# An antibody Fv against a Spo0E-like sporulation regulatory protein

Target, from Tepidibacter formicigenes: MFESKQLNHILKSLDYSISSLENDLIKYEDYFSNEEIMQILDQLNEYKNIHLKIEWLITNKELQQFLE

Starting Fv, heavy chain (HC) and light chain (LC): VH: QVQLVQSGAEVKKPGASVKVSCKASGYTSKLQTISWVRQAPGQGIEWMGWILPINGMTNYAQKVQGRVTMTTDRSTSTAYMDLRSLRSDDTAVYYCARGRYKFWLVDTGDYTMDVWGQGTTVTVSS VL: DVVMTQSPLSLPVTLGQPASISCRSSQSLLGINGSTSLNWFQQRPGQSPRRLIYKVSNRSSGVPDRFSGSGSGTDFTLKISRVEAEDVGFYYCMQDVYDSSTFGGGTKVEIK

Structure prediction before any mutation:
Amino acid sequence: MFESKQLNHILKSLDYSISSLENDLIKYEDYFSNEEIMQILDQLNEYKNIHLKIEWLITNKELQQFLE
Amino acid sequence: QVQLVQSGAEVKKPGASVKVSCKASGYTSKLQTISWVRQAPGQGIEWMGWILPINGMTNYAQKVQGRVTMTTDRSTSTAYMDLRSLRSDDTAVYYCARGRYKFWLVDTGDYTMDVWGQGTTVTVSS
Amino acid sequence: DVVMTQSPLSLPVTLGQPASISCRSSQSLLGINGSTSLNWFQQRPGQSPRRLIYKVSNRSSGVPDRFSGSGSGTDFTLKISRVEAEDVGFYYCMQDVYDSSTFGGGTKVEIK
């Protein structure tokens, strides 16, 4: 089980990855094939879902500590 | 210059379906969305949903969820909004407007509803 | 869903005088990317809507500088510094922060 500090490091890593992919779409839209753009959008969706889950895990850990 | 041209007026009976088209010309971005809104007579603007043509991703307003299907034909740069099980309170002018896929972390130039179609009047009466 | 509340619903104004329209959202419009996607639209009688302002305060191309937008968080304002006859019509705020969009109920601007 990851600790809250570790979960926050993972969030920061995801932020870099998401930002990198979003910037690629903005910069290189005309150079990607349709299939490549669709793959990048799918990957962004997966990272976004993981990011939301980790945010939820951090919130639940904080809530449990508060209730104790 | 970006233009959105919609199909002509429709008169329908309750229970029927209507399919409105919206053809984009003068500009294409693979990350452009098409939003659909409607305006009942004497009423404000109601958002219905959007579609992202490159992958067919859609998001529909809760009020029309289950009755609406948005599609595109990328070869003709045309978006479609199909509204089924029509009721009299679906009588409205339907507009398409362009947008851009909304990035999560990167702030981009803004195409949010900056170009609008001319509107398509749909009348639902018995 | 985010609720957008406009006031006033009707705004009679004397030509050449200022006009101010308020828009309030039920939750913050500050997006995760730090941008606030609050937009203003004008609809003249018999016409399609036209975007005036995006991201709170940015005028769209071709919009006169007598139109300005301001605000943050949940409270936003559209101002017309000197109302002209061509400014008659309906004005709508709209949030585009989340995947769904929400319009305010509209404000009718008319010359008295």

The site is mostly helical. HC CDR3 lies along target residues Asp15 to Ile26, bonds to Glu22 through its backbone, and reaches Lys48, His51 and Leu52. HC CDR1 and CDR2 cover the region around target Glu29, Asn34, Ile37, Met38 and Leu41. Numbering is sequential along each chain. All structures, and all effects on binding, are computed rather than measured.

## The tip of HC CDR3

In the first trial, HC L105F comes out ahead of the starting design in the prediction. Phe105 keeps the leucine's packing on target Asp15 and Ile18 and its backbone hydrogen bond to Glu22, and takes over the Ser19 contact from HC Val106. The broader ring probably covers this helix surface better. This variant becomes the running best.

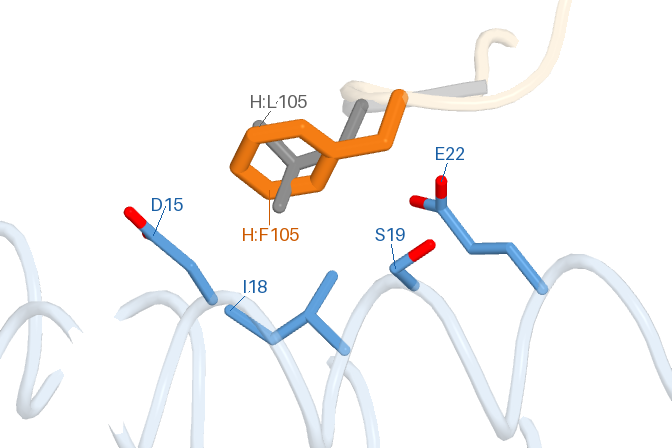
HC L105F beside target Asp15, Ile18, Ser19 and Glu22, with the old side chain gray, the new one orange and target residues blue. Dashes in these pictures mark polar contacts in a single prediction; the text goes by what most predictions agree on, which may be fewer bonds.

With HC W104Y, predicted affinity is lower. Tryptophan spans target Ile18, Lys48, His51 and Leu52, whereas tyrosine keeps the backbone bond to Glu22 but loses His51 and Leu52. A single ring seems too small to cover the patch, and Trp104 stays.

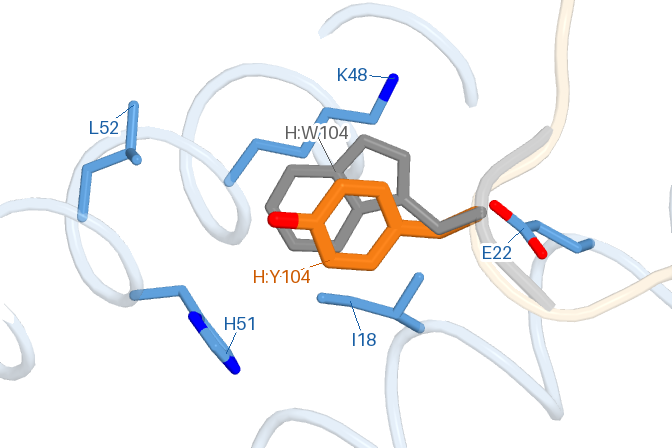
HC W104Y with target Ile18, Glu22, Lys48, His51 and Leu52.

## HC CDR1 and its neighbouring loops

HC K30Y/Y101H/V106H comes out far behind in the prediction. In the running best, Lys30 hydrogen-bonds to target Glu29, Phe32 and Asn34, Tyr101 rests on Leu41, and Val106 lies against Glu22, Asn23 and Ile26. The variant has no reliable modelled pose, so its contacts cannot identify the cause, and it is dropped.

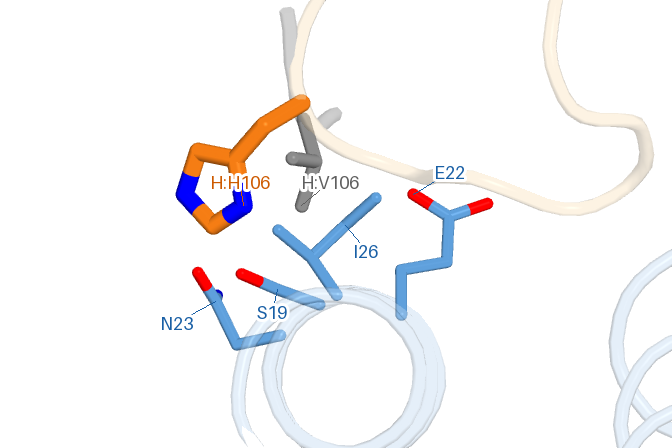
HC V106H, laid onto the earlier design's pose, near target Ser19, Glu22, Asn23 and Ile26.

Predicted affinity decreases with HC S29A/L31F/W104I, which is also discarded. Phe31 extends the leucine's contact with target Leu41 to Leu25, Ile26, Glu29 and Ile37. However, Ala29 cannot hydrogen-bond to Glu29, HC Lys30 loses its bond to Asn34, and Ile104 gives up Ile18, His51 and Leu52. The loss of tryptophan is a plausible cause, although this trial does not isolate it.

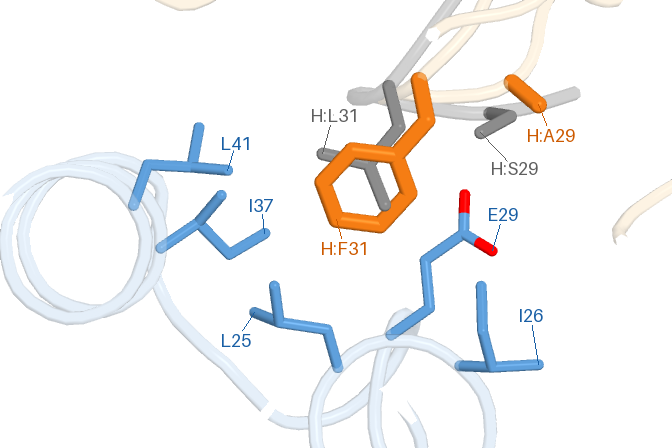
HC L31F and S29A with target Leu25, Ile26, Glu29, Ile37 and Leu41.

HC L31P/L52V/W104Y is predicted to be very harmful and is not kept. Pro31 still meets target Leu41, which HC position 52 only grazes before and after. Tyr104 again loses His51 and Leu52, and the bonds from HC Ser29 to Glu29 and HC Lys30 to Asn34 disappear. The predicted penalty exceeds that of W104Y alone, perhaps because proline constrains the CDR1 backbone.

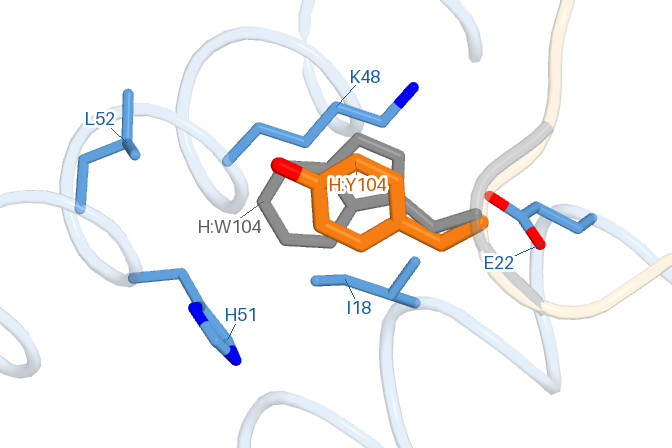
HC W104Y with target Ile18, Glu22, Lys48, His51 and Leu52.

HC S29N is predicted to be harmless. Asparagine rests against target Glu29 where serine hydrogen-bonds to it, suggesting that this bond is dispensable. With no gain, the running best stands.

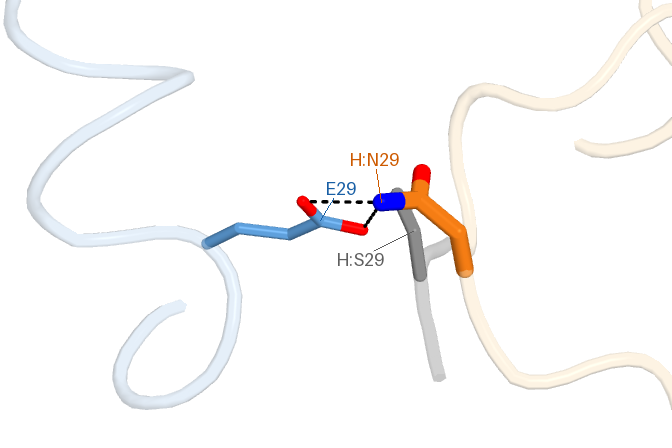
HC S29N beside target Glu29.

HC L31E leaves predicted affinity about the same and is not adopted. Glutamate gives up target Leu41 and lies against the like-charged Glu29, which loses its bond from HC Ser29. In CDR2, HC Ile54 shifts from target Asn34 to Met38 and HC Asn55 gains a hydrogen bond to Asp42, possibly offsetting the repulsion.

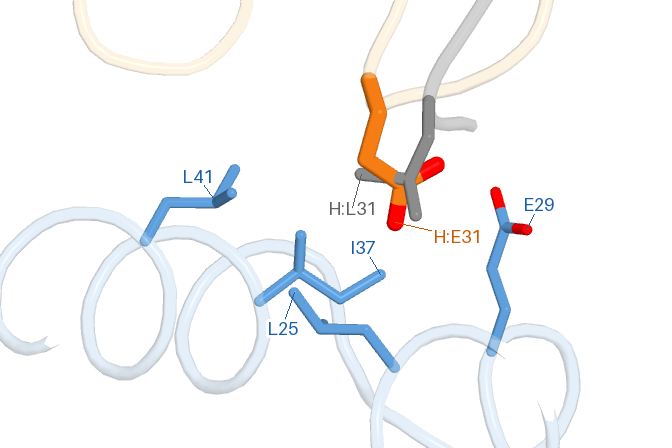
HC L31E with target Leu25, Glu29, Ile37 and Leu41.

HC K30H comes out level in the prediction, so lysine remains. Histidine keeps the backbone bond to target Glu29 and the packing on Ile37, but bonds to neither Asn34 nor the Phe32 backbone. Those links appear to add little.

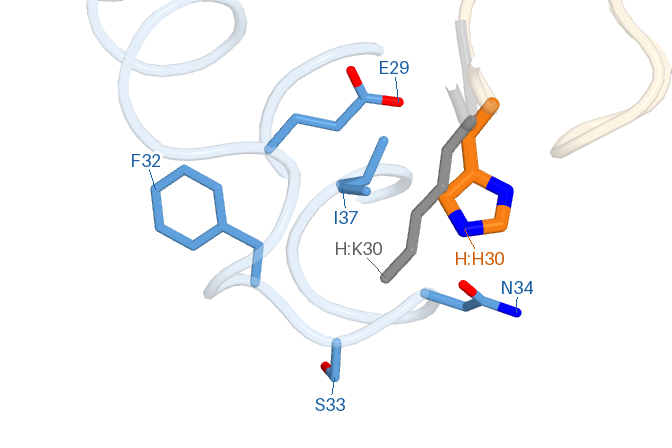
HC K30H with target Glu29, Phe32, Ser33, Asn34 and Ile37.

## The flank of HC CDR3 and the CDR1 edge

Predicted affinity hardly moves with HC F103Y, and the running best is unchanged. Both rings sit on target Glu22, Leu25 and Ile26, so the hydroxyl brings no evident benefit. Nearby, HC Tyr101 gains contact with target Leu44, while HC Val106 loses its backbone bond to Glu22.

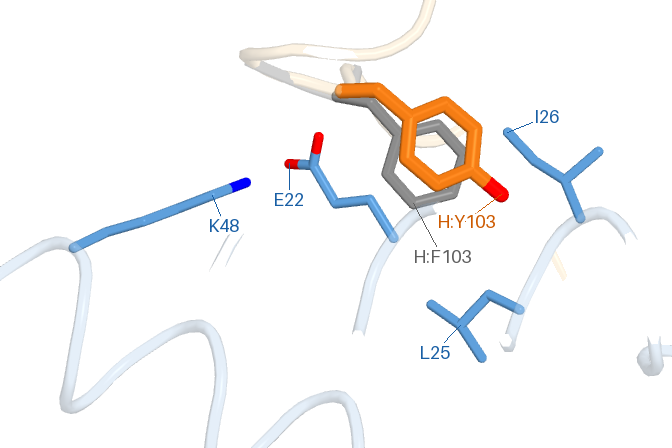
HC F103Y with target Glu22, Leu25, Ile26 and Lys48.

For HC K30Q/Y101D/W104H, predicted affinity is far lower, and the variant is dropped. No dependable pose emerges to explain the result. Aspartate would put a charge beside target Leu41, and histidine offers Ile18 and Leu52 less hydrophobic surface than tryptophan, but neither effect is isolated.

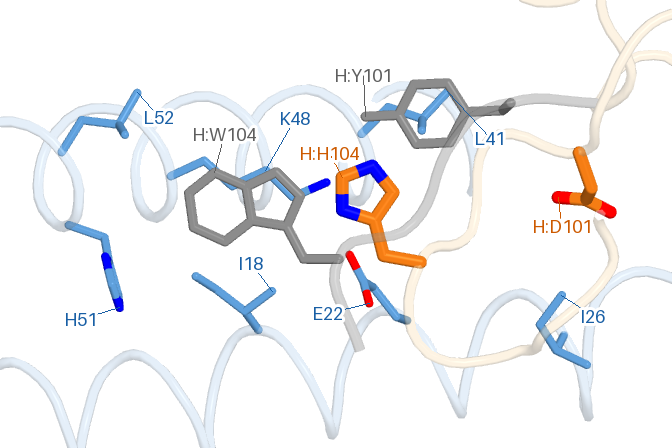
HC W104H and Y101D, laid onto the earlier design's pose, with target Ile18, Glu22, Ile26, Leu41, Lys48, His51 and Leu52.

HC K30N is predicted to be neutral and is not retained. Asparagine preserves the bonds to target Glu29 and Asn34 and the Ile37 contact, but loses Phe32. A positive charge seems unnecessary here.

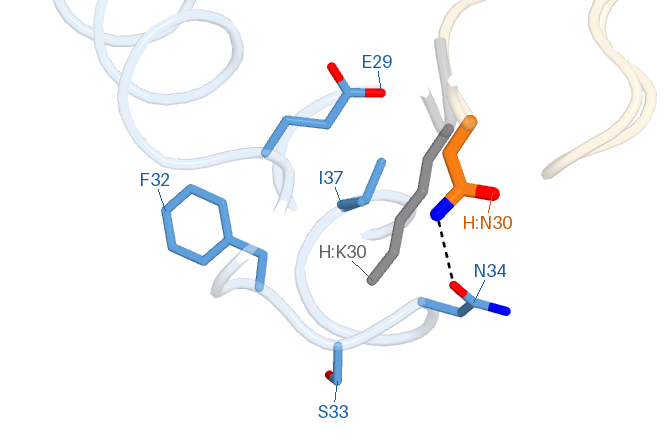
HC K30N with target Glu29, Phe32, Ser33, Asn34 and Ile37.

With HC F103I, predicted affinity is similar, and phenylalanine stays. Isoleucine touches target Glu22 and Ile26 but not Leu25, and HC Val106 loses its bond and packing with Glu22. A hydrophobic side chain apparently suffices without an aromatic ring.

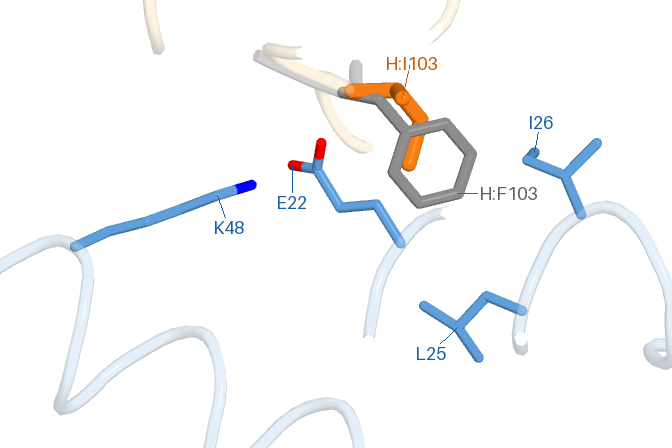
HC F103I with target Glu22, Leu25, Ile26 and Lys48.

HC K30L ties with the running best in the prediction and is set aside. Of the lysine's contacts, only the backbone bond to target Glu29 survives, while HC Ile54 picks up Met38. Histidine and asparagine also keep this bond, suggesting that the backbone matters more here than the side chain.

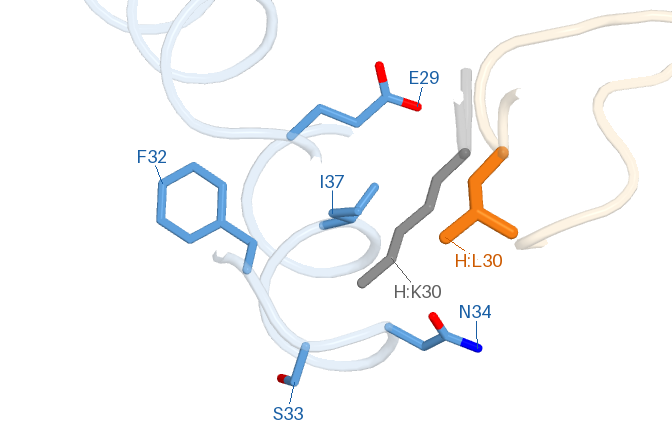
HC K30L with target Glu29, Phe32, Ser33, Asn34 and Ile37.

## HC CDR2, LC CDR1 and the base of HC CDR3

HC N55W makes little difference to predicted affinity and is not kept. Asparagine touches target Met38, and tryptophan also reaches Leu41 and Asp42. The contacts do not explain why the wider coverage brings no gain.

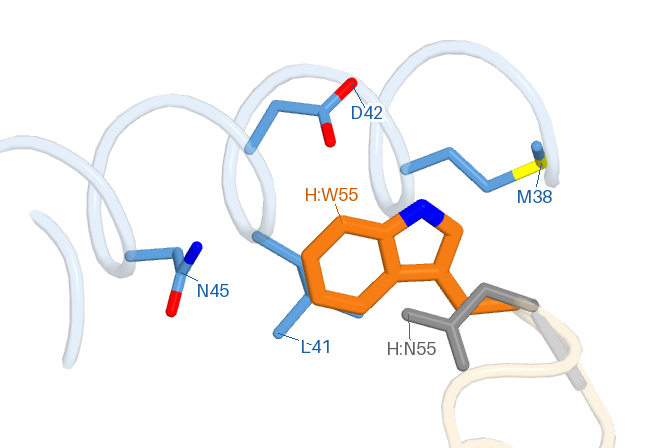
HC N55W with target Met38, Leu41, Asp42 and Asn45.

Predicted affinity increases with LC I32R. Isoleucine has no stable contact with the target, whereas the long, positively charged arginine forms a salt bridge with target Glu55. This probably adds an anchor just beyond the patch covered by HC Trp104. The substitution joins HC L105F in the running best.

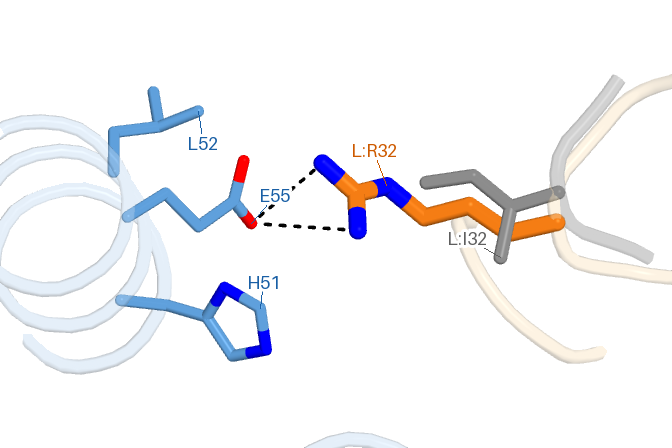
LC I32R with target His51, Leu52 and Glu55.

HC R100H/Y101L/Y111K is predicted to be helpful and is carried forward. His100 brushes target Ile26, where arginine has no lasting contact, and position 111 makes no stable contact before or after. Tyr101, which in the running best packs on target Leu41 and hydrogen-bonds to Lys48, becomes a leucine that only grazes Leu41. HC Lys30 gains packing on Glu29, and HC Thr108 leaves Ile26. These contacts do not account for the gain, and no single substitution can be credited.

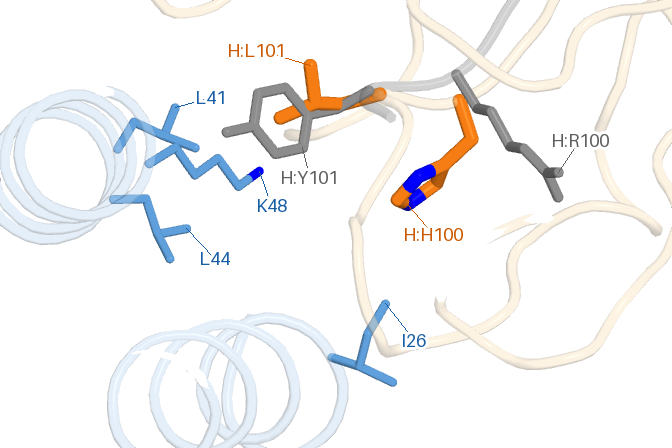
HC Y101L and R100H with target Ile26, Leu41, Leu44 and Lys48.

On this new background, HC N55W again comes out level in the prediction. Tryptophan once more extends the target Met38 contact to Leu41 and Asp42, and Asn55 is retained.

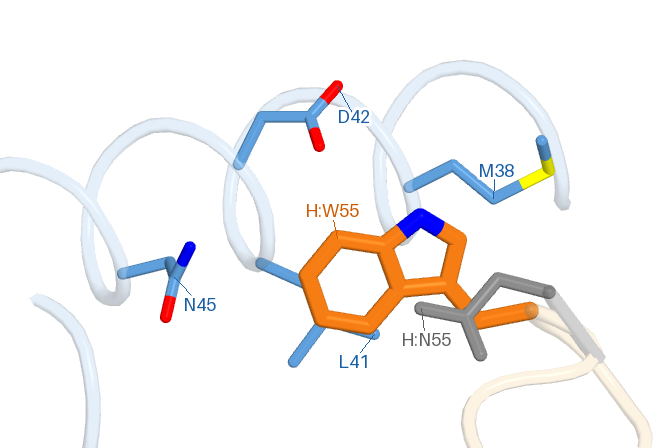
HC N55W with target Met38, Leu41, Asp42 and Asn45.

## The whole interface

The best design carries HC R100H/Y101L/L105F/Y111K and LC I32R. Its predicted affinity is far higher than that of the starting Fv, and its interface is modelled with confidence.

Final Fv: VH: QVQLVQSGAEVKKPGASVKVSCKASGYTSKLQTISWVRQAPGQGIEWMGWILPINGMTNYAQKVQGRVTMTTDRSTSTAYMDLRSLRSDDTAVYYCARGHLKFWFVDTGDKTMDVWGQGTTVTVSS VL: DVVMTQSPLSLPVTLGQPASISCRSSQSLLGRNGSTSLNWFQQRPGQSPRRLIYKVSNRSSGVPDRFSGSGSGTDFTLKISRVEAEDVGFYYCMQDVYDSSTFGGGTKVEIK

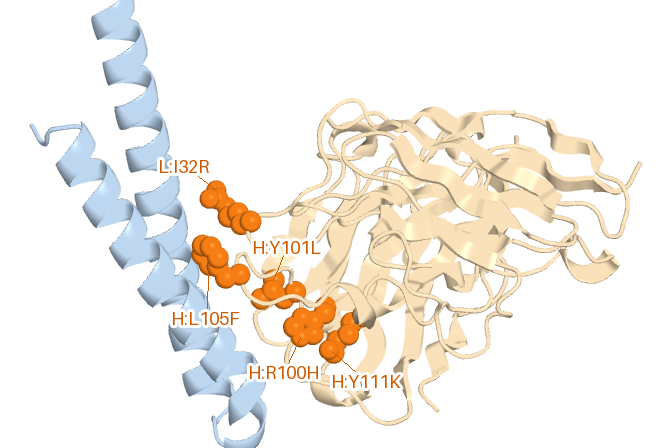
The final complex, with the target pale blue, the binder pale orange and side chains that differ from the start as orange spheres.

The predictions favor large aromatic side chains at the tip of HC CDR3: tryptophan at 104 across target Ile18, Lys48, His51 and Leu52, and phenylalanine at 105 over Asp15, Ile18 and Ser19. The backbone of this loop hydrogen-bonds to target Glu22. They also favor a long cationic residue at LC 32, facing target Glu55, and the HC His100/Leu101/Lys111 set taken together.

Elsewhere the target appears permissive. HC 103 accepts phenylalanine, tyrosine or isoleucine against target Glu22 and Ile26. HC 30 accepts varied side chains while keeping its backbone bond to Glu29, and extra bulk at HC 55 brings no predicted benefit. The main thing to avoid is a smaller side chain at HC 104, since every variant lacking the tryptophan comes out behind in the prediction. Proline at HC 31, aspartate at HC 101 and histidine at HC 106 also merit caution, although each appears only alongside other substitutions.